Biochemist: This site on bacterial peptide deformylase mixes greasy side chains with acids, amides and exposed backbone. How does a small binder cover the nonpolar parts without leaving the polar groups short of partners? We start with a 64-residue minibinder.

Target: MNLIYYPNSFLEKQVKAFDIENPPVDPKELKANMVEIMLNNNGIGLAANQVEFDGQVFVMGDKEDNATICINPQILQHTEETVQDIEGCLSFPGIYINVTRPKEILAEWYNENLEKQTVKVGGYSAKCFLHEWDHLQGVTFKDRVSKLKWNMALKKARKKRKNV

Starting binder: MGVVEAIDRIMYVFHILHNDPTFAQLDEAEAILLDLRARGYFRGLVEQQLGDVERLRAELRARQ

Predicted complex (target, then binder):
Amino acid sequence: MNLIYYPNSFLEKQVKAFDIENPPVDPKELKANMVEIMLNNNGIGLAANQVEFDGQVFVMGDKEDNATICINPQILQHTEETVQDIEGCLSFPGIYINVTRPKEILAEWYNENLEKQTVKVGGYSAKCFLHEWDHLQGVTFKDRVSKLKWNMALKKARKKRKNV
Amino acid sequence: MGVVEAIDRIMYVFHILHNDPTFAQLDEAEAILLDLRARGYFRGLVEQQLGDVERLRAELRARQ
């Protein structure tokens, strides 16, 4: 598995549900591989789309032994209250954009032991969860902002590369 | 420290670094990053953001 970058079309693919009954890969090995890629690329989250894996899976975490895999994640509820803050993405190096998202969510997923989790997620963890969940639907933060805001972010990132 | 708290702290630093920080905010960000590094969180991301703190300090000094 290798990290892919915009404009690779796999980032726009809605990936398939992960087969819980007949897993295509060992969930524990998948977790370990995705977490390694995430941490080696200085990320806090990584979705299957970003490594060309066709399955509803993402990881979030802060080190090898403190990471979560979310298999077949669902957003059951979200607050009407929203927050706007900066987001970045490993597949869009050097691009940072303010994105508005619900403040809290009620989420559901399967862990690496294929056990269902139902959790209320808030704060920056909710922002990260929603960012990774969007990837699985073929949606990136590019799709969550106006074309003007996107073009300005592209121009800013392009200018910094020229000045280095 | 749990994973939720660690994510909240690194993302708060990310917020500071991208919202035209003051010297005081850069000092706060650095303190958070040094604590995260001492605990072994986030590998190279902490080092990357510490580098950004230094760069932003230099930019602020040049404007004064």

Structural biologist: It lays its first helix across the site, with a later loop and the start of its third helix alongside. Every structure here is a prediction, and computation rather than measurement decides whether a swap helps, harms or preserves binding.

Biochemist: Take F14→M in the binder's first helix, where the ring rests against target I86, E87 and Y96.

Structural biologist: The swap is computed to be neutral, so the starting design remains the current lead. Methionine keeps I86 and Y96 but loses E87, suggesting that an aromatic ring is optional.

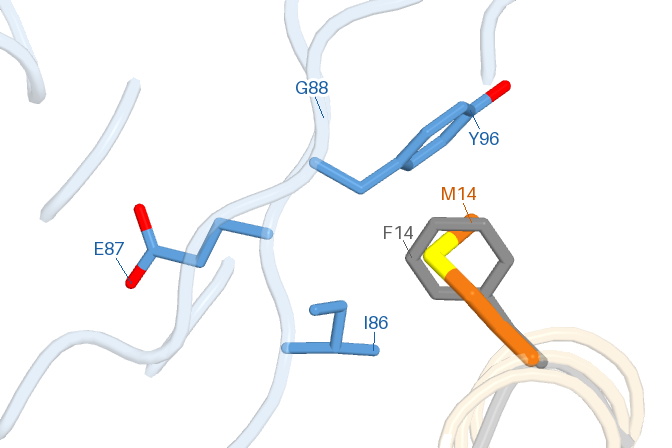
F14→M beside target I86, E87 and Y96, with the old side chain gray, the new one orange and target residues blue. Here and below, any dashes link polar atoms that lie close in one sampled model; the text goes by what most predictions agree on, which may be fewer bonds.

Biochemist: What about N19→D/L45→V? Loop residue N19 grazes target D85, while L45 in the third helix lies against target N42 and hydrogen-bonds to it through the backbone.

Structural biologist: Predicted binding hardly moves, and neither is kept. D19 finds no steady partner, and V45 touches N42 without the hydrogen bond. Binder I10 picks up target I44, perhaps offsetting the losses.

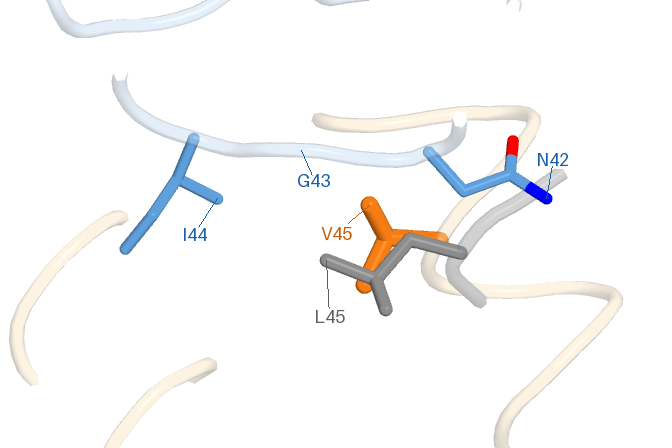
L45→V near target N42 and I44.

Biochemist: And D8→W/G44→T? D8, in the first helix, touches target Y124 and hydrogen-bonds to its backbone. Binder G44, in the third, only brushes target N42.

Structural biologist: This variant is expected to be a far weaker binder and is dropped. It cannot be placed reliably on the target, so there are no contacts to interpret. Both swaps add bulk, and either could be responsible.

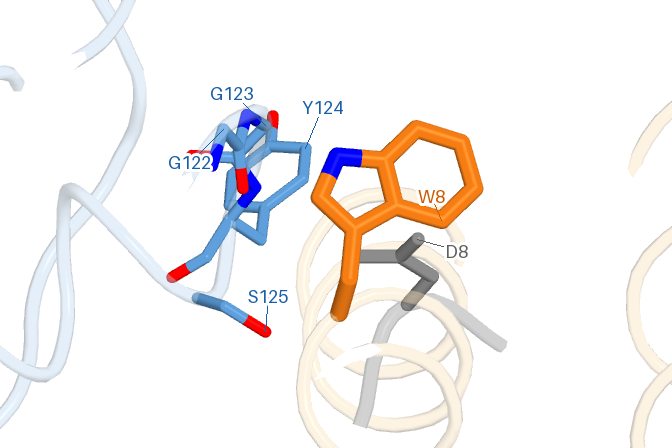
D8→W beside target Y124 and S125.

Biochemist: How does H18→Y/G44→Y fare? H18 sits in the first helix against target I86 and Y96, and G44 has that faint contact with N42.

Structural biologist: The pair is computed to be unfavorable, so the current lead stands. Each tyrosine touches what its predecessor did, and the contacts leave the decline unexplained. Both variants replacing G44 have suffered, though each carries another swap.

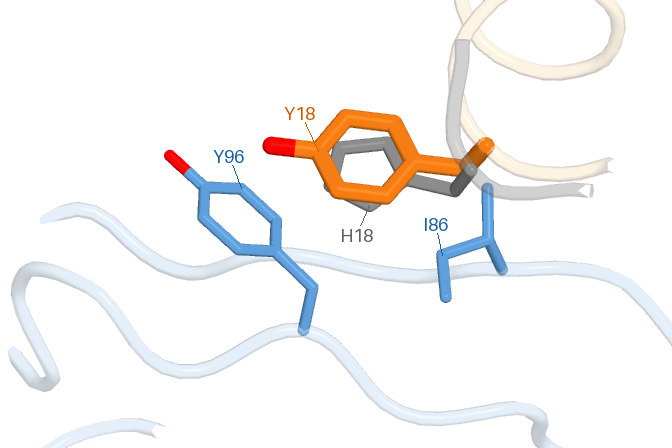
H18→Y beside target I86 and Y96.

Biochemist: Consider F42→Q. This loop residue leans on target I44 and D62, and shares a backbone hydrogen bond with D62.

Structural biologist: Binding is expected to stay about level, and F42 remains. Glutamine makes no lasting target contact, but binder I10 reaches I44, and V3 shifts from target G61 toward N66 and A67. The first helix may compensate for the loop.

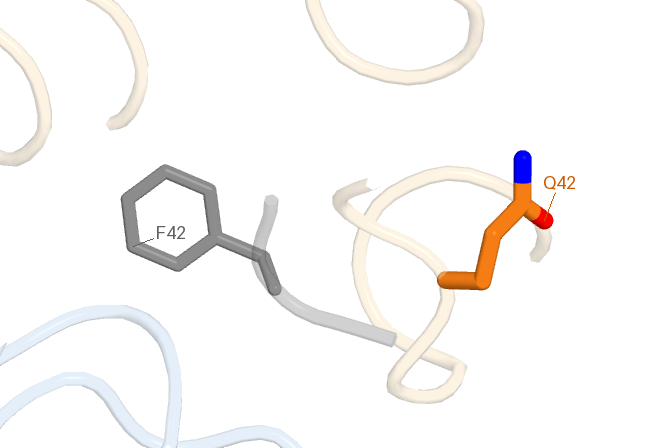
F42→Q with the old binder laid onto the new pose and no target residue close enough to draw.

Biochemist: What does G2→Q do? The glycine precedes the first helix, skimming target D62 and N66.

Structural biologist: It is computed to make little difference and is left out. Glutamine skims the same residues, so this position probably lies too far out to contribute.

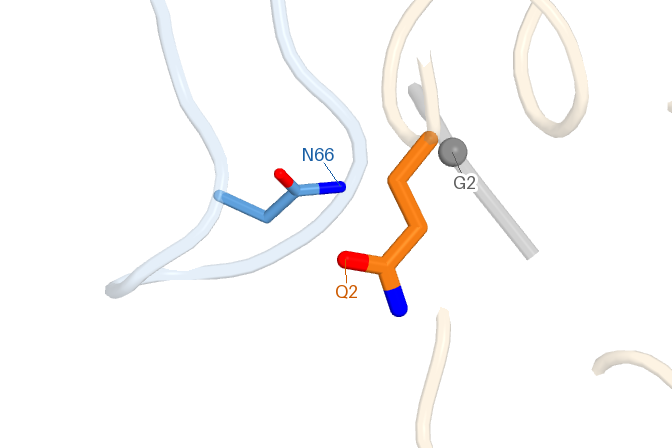
G2→Q near target N66.

Biochemist: Suppose we take D8→T, at the aspartate that bonds to the backbone of target Y124.

Structural biologist: Expect a binder of similar strength, with no change of lead. Threonine still touches Y124 but lacks the hydrogen bond. That bond may be worth little, since water can satisfy the same groups.

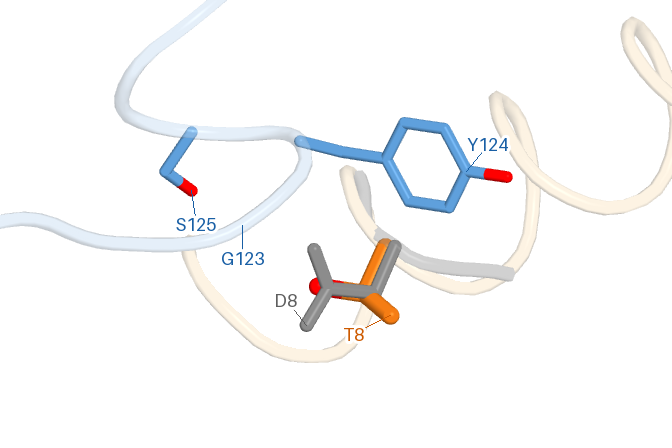
D8→T beside target Y124 and S125.

Biochemist: Next is A6→S/F14→Q, both in the first helix. A6 touches target D62, and F14 covers I86, E87 and Y96.

Structural biologist: This variant is expected to be a stronger binder and becomes the current lead. S6 hydrogen-bonds to D62, while Q14 touches I86 and hydrogen-bonds to its backbone. Binder D8 loses its bond to Y124. A hydroxyl suits a carboxylate and an amide suits exposed backbone, so better polar pairing is a plausible reason, though neither swap can claim the gain alone.

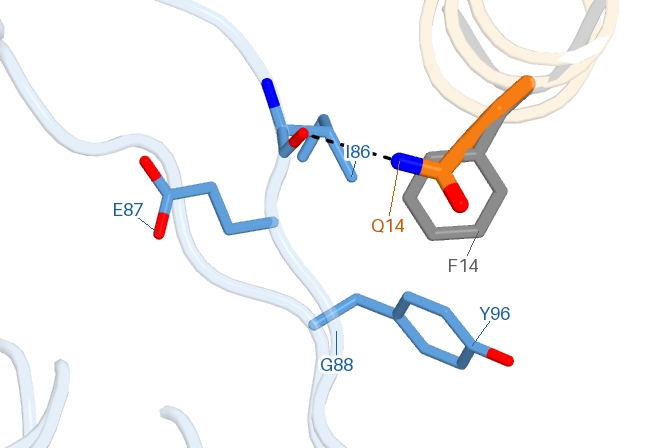
F14→Q beside target I86, E87 and Y96.

Biochemist: With S6 and Q14 in place, what about M1→Q? The binder's first residue just grazes target N66.

Structural biologist: That is computed to be neutral and is not adopted. Glutamine settles on nothing in the target, as one might expect at a loose chain end.

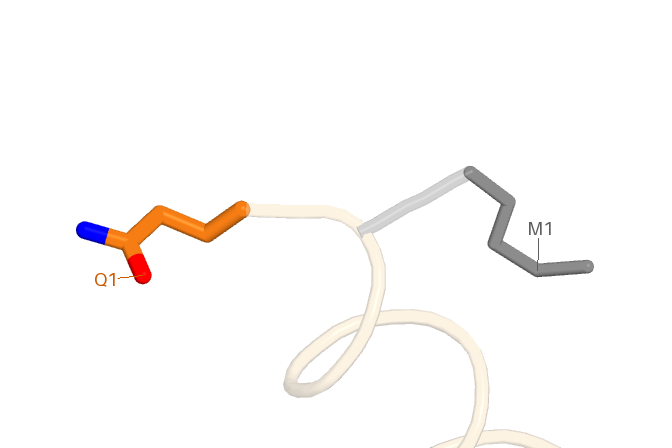
M1→Q with the old binder laid onto the new pose and no target residue near enough to show.

Biochemist: Then G2→E/R43→S. G2 skims target D62 and N66. R43, in the third helix, forms a salt bridge with target E36, touches L39 and hydrogen-bonds to N40.

Structural biologist: The variant is expected to bind about as well, leaving the current lead in place. E2 brushes N66, S43 holds none of arginine's contacts, and binder S6 trades D62 for N66. Exposed salt bridges often yield little once the cost of shedding water is paid, which may apply here.

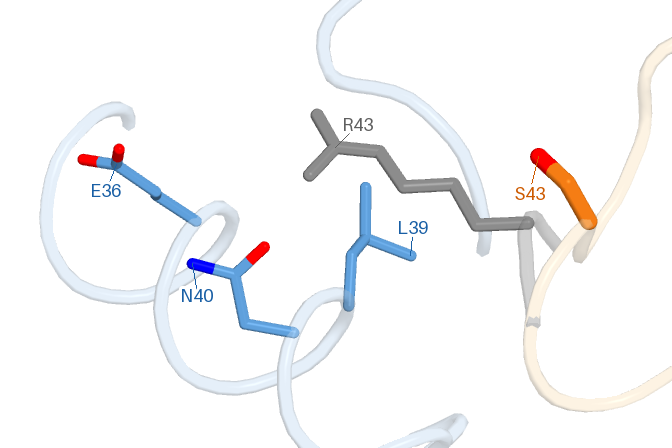
R43→S near target E36, L39 and N40.

Biochemist: How about F42→V, at the loop ring that meets target I44 and D62?

Structural biologist: A weaker binder is expected, so F42 stays. Valine retains D62 and the backbone bond but misses I44. Binder I7 also loses target Y124, M11 loses C128, and R43 loses its salt bridge. Glutamine was tolerated, albeit in the starting design, so the missing ring is an incomplete explanation. Valine's branching next to the backbone may suit this loop poorly.

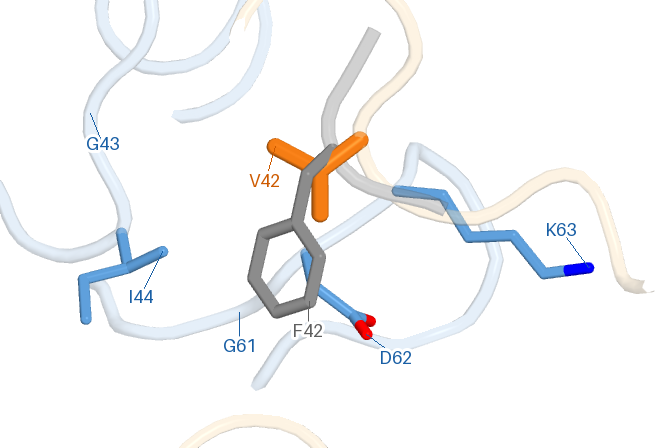
F42→V near target I44, G61 and D62.

Biochemist: What happens with V4→E? This valine, early in the first helix, makes only glancing contact with target S125.

Structural biologist: The computed effect is negligible, and it is not carried forward. Glutamate has the same glancing contact, and its charge apparently finds no partner.

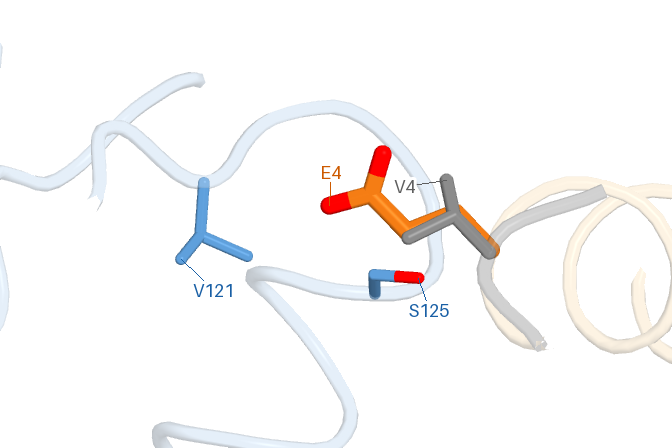
V4→E near target V121 and S125.

Biochemist: And M1→E/R43→Q? M1 grazes target N66, while R43 engages E36, L39 and N40.

Structural biologist: Together they are computed to be neutral, so the current lead holds. E1 still grazes N66, and Q43 has no steady contact. Binder S6 again moves to N66, and F42 loses its backbone bond to D62. The arginine again looks dispensable.

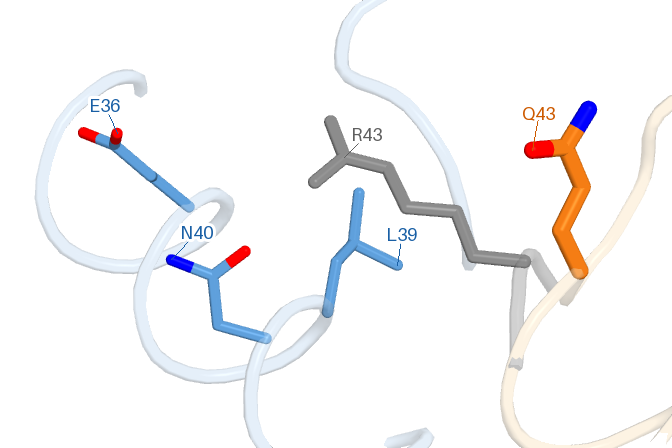
R43→Q near target E36, L39 and N40.

Biochemist: Take V3→T/H15→R, both in the first helix. V3 rests on target G61, and H15 touches and hydrogen-bonds to target D85.

Structural biologist: The combination is computed to be unfavorable and is set aside. T3 hydrogen-bonds to target N66 and R15 forms a salt bridge with D85, but binder I7 loses target M60. The new polar links may not repay the lost packing, though the two swaps cannot be separated.

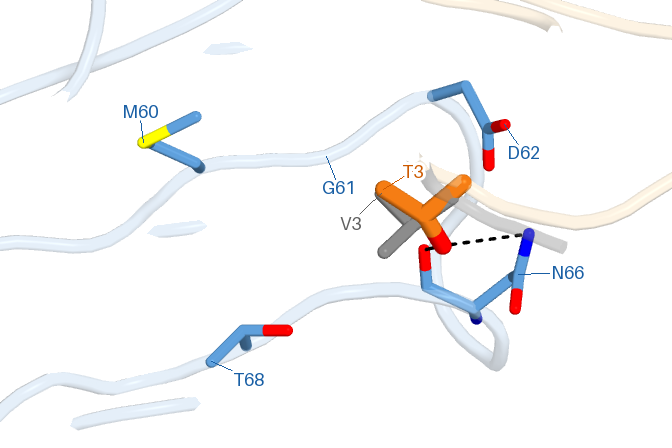
V3→T near target M60, G61 and N66.

Biochemist: What about G44→A alone, where the binder's glycine brushes target N42?

Structural biologist: With just that added methyl, the variant is expected to be a weaker binder, and glycine is retained. Alanine brushes N42 too, so the contacts offer no explanation. Glycine may permit a backbone shape or close fit that other residues cannot. That would also fit the threonine and tyrosine variants, without clearing their companion swaps.

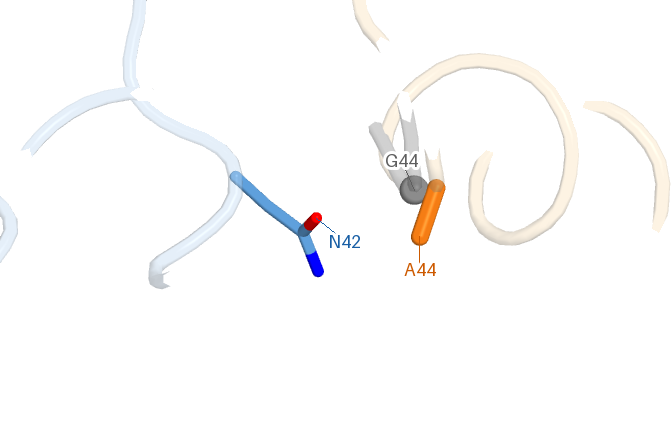
G44→A near target N42.

Biochemist: Consider V4→T/D8→A. In the current lead, V4 barely reaches target S125 and D8 lies against Y124.

Structural biologist: Binding is expected to be essentially unchanged, and neither is kept. T4 and A8 make much the same contacts as before, while binder M11 gains target K127 and I7 loses Y124. Position 8 seems not to need an acid.

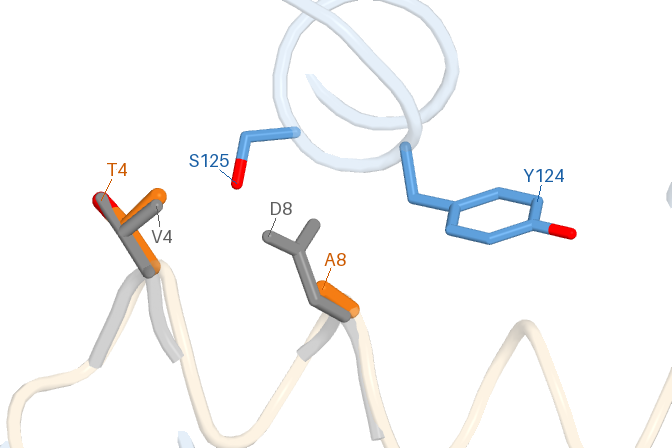
V4→T/D8→A beside target Y124 and S125.

Biochemist: And V4→F, at that same light contact with target S125?

Structural biologist: This swap is computed to be favorable, making the variant the current lead. The ring packs against target M60, W109, V121 and S125, and a backbone hydrogen bond forms with S125. Nearby, binder V3 and S6 bond to target N66, with S6 leaving D62, and I7 loses Y124. Phenylalanine probably fills a nonpolar patch that valine and threonine are too short to reach and that glutamate is too polar to use.

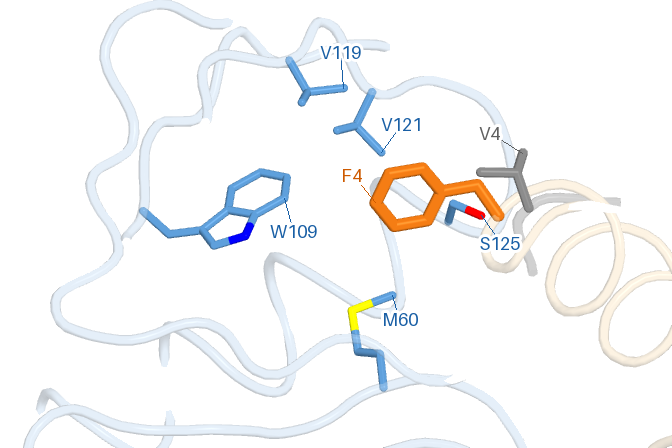
V4→F among target M60, W109, V119, V121 and S125.

Biochemist: With F4 included, what does Y12→H do? This first-helix tyrosine lies against target Y124.

Structural biologist: It is expected to be neither a stronger nor a weaker binder, so Y12 stays. Histidine keeps the contact and adds a hydrogen bond to Y124, suggesting that either ring serves.

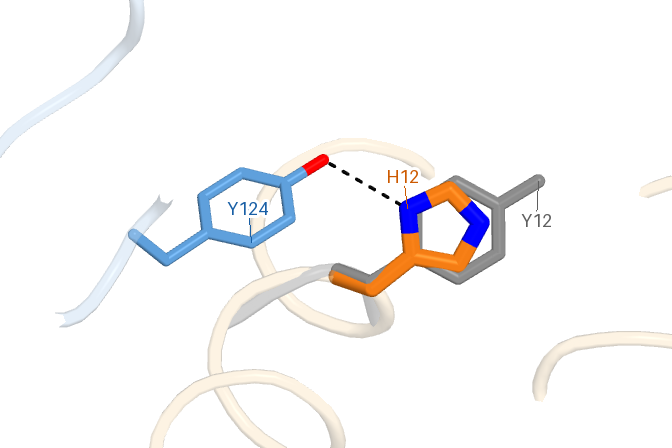
Y12→H beside target Y124.

Biochemist: Which design comes out best overall?

Structural biologist: The one carrying V4→F/A6→S/F14→Q. It is expected to be a far stronger binder than the start, and its interface is predicted with confidence.

Final binder: MGVFESIDRIMYVQHILHNDPTFAQLDEAEAILLDLRARGYFRGLVEQQLGDVERLRAELRARQ

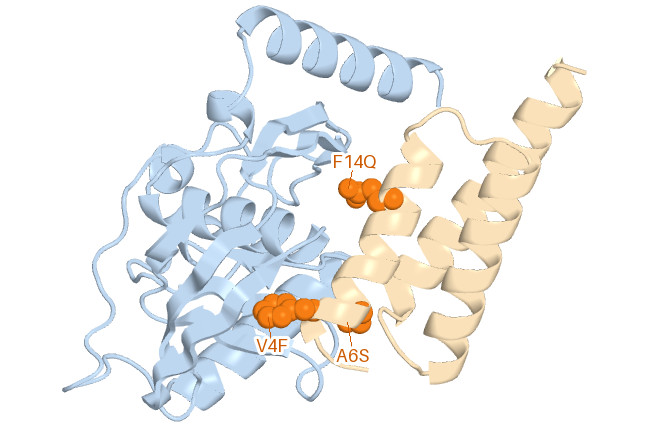
The whole final complex, with the target pale blue, the binder pale orange and side chains that differ from the start as orange spheres.

Biochemist: So what does this target want from a binder?

Structural biologist: The predictions favor a first helix that matches nonpolar and polar patches in turn. Binder position 4 does best with a large hydrophobic ring against target M60, W109 and V121. Binder I7, I10 and M11 cover target M60, I44 and Y124, though their roles rest on modelled contacts alone. Serine at 6 and glutamine at 14 are favored as a pair, offering hydrogen bonds to target N66 or D62 and to the backbone of I86. Binder V3, H15 and H18 are reasonable to keep, facing target N66, D85 and the I86 and Y96 patch, respectively.

Beyond that helix, the predictions favor glycine at binder position 44 and disfavor valine at 42, where phenylalanine covers target I44. Positions 1, 2 and 43 look permissive, and 8 accepts small residues, while tryptophan there remains suspect. Avoid counting on an extra hydrogen bond or salt bridge by itself, since several appear with no predicted gain in binding.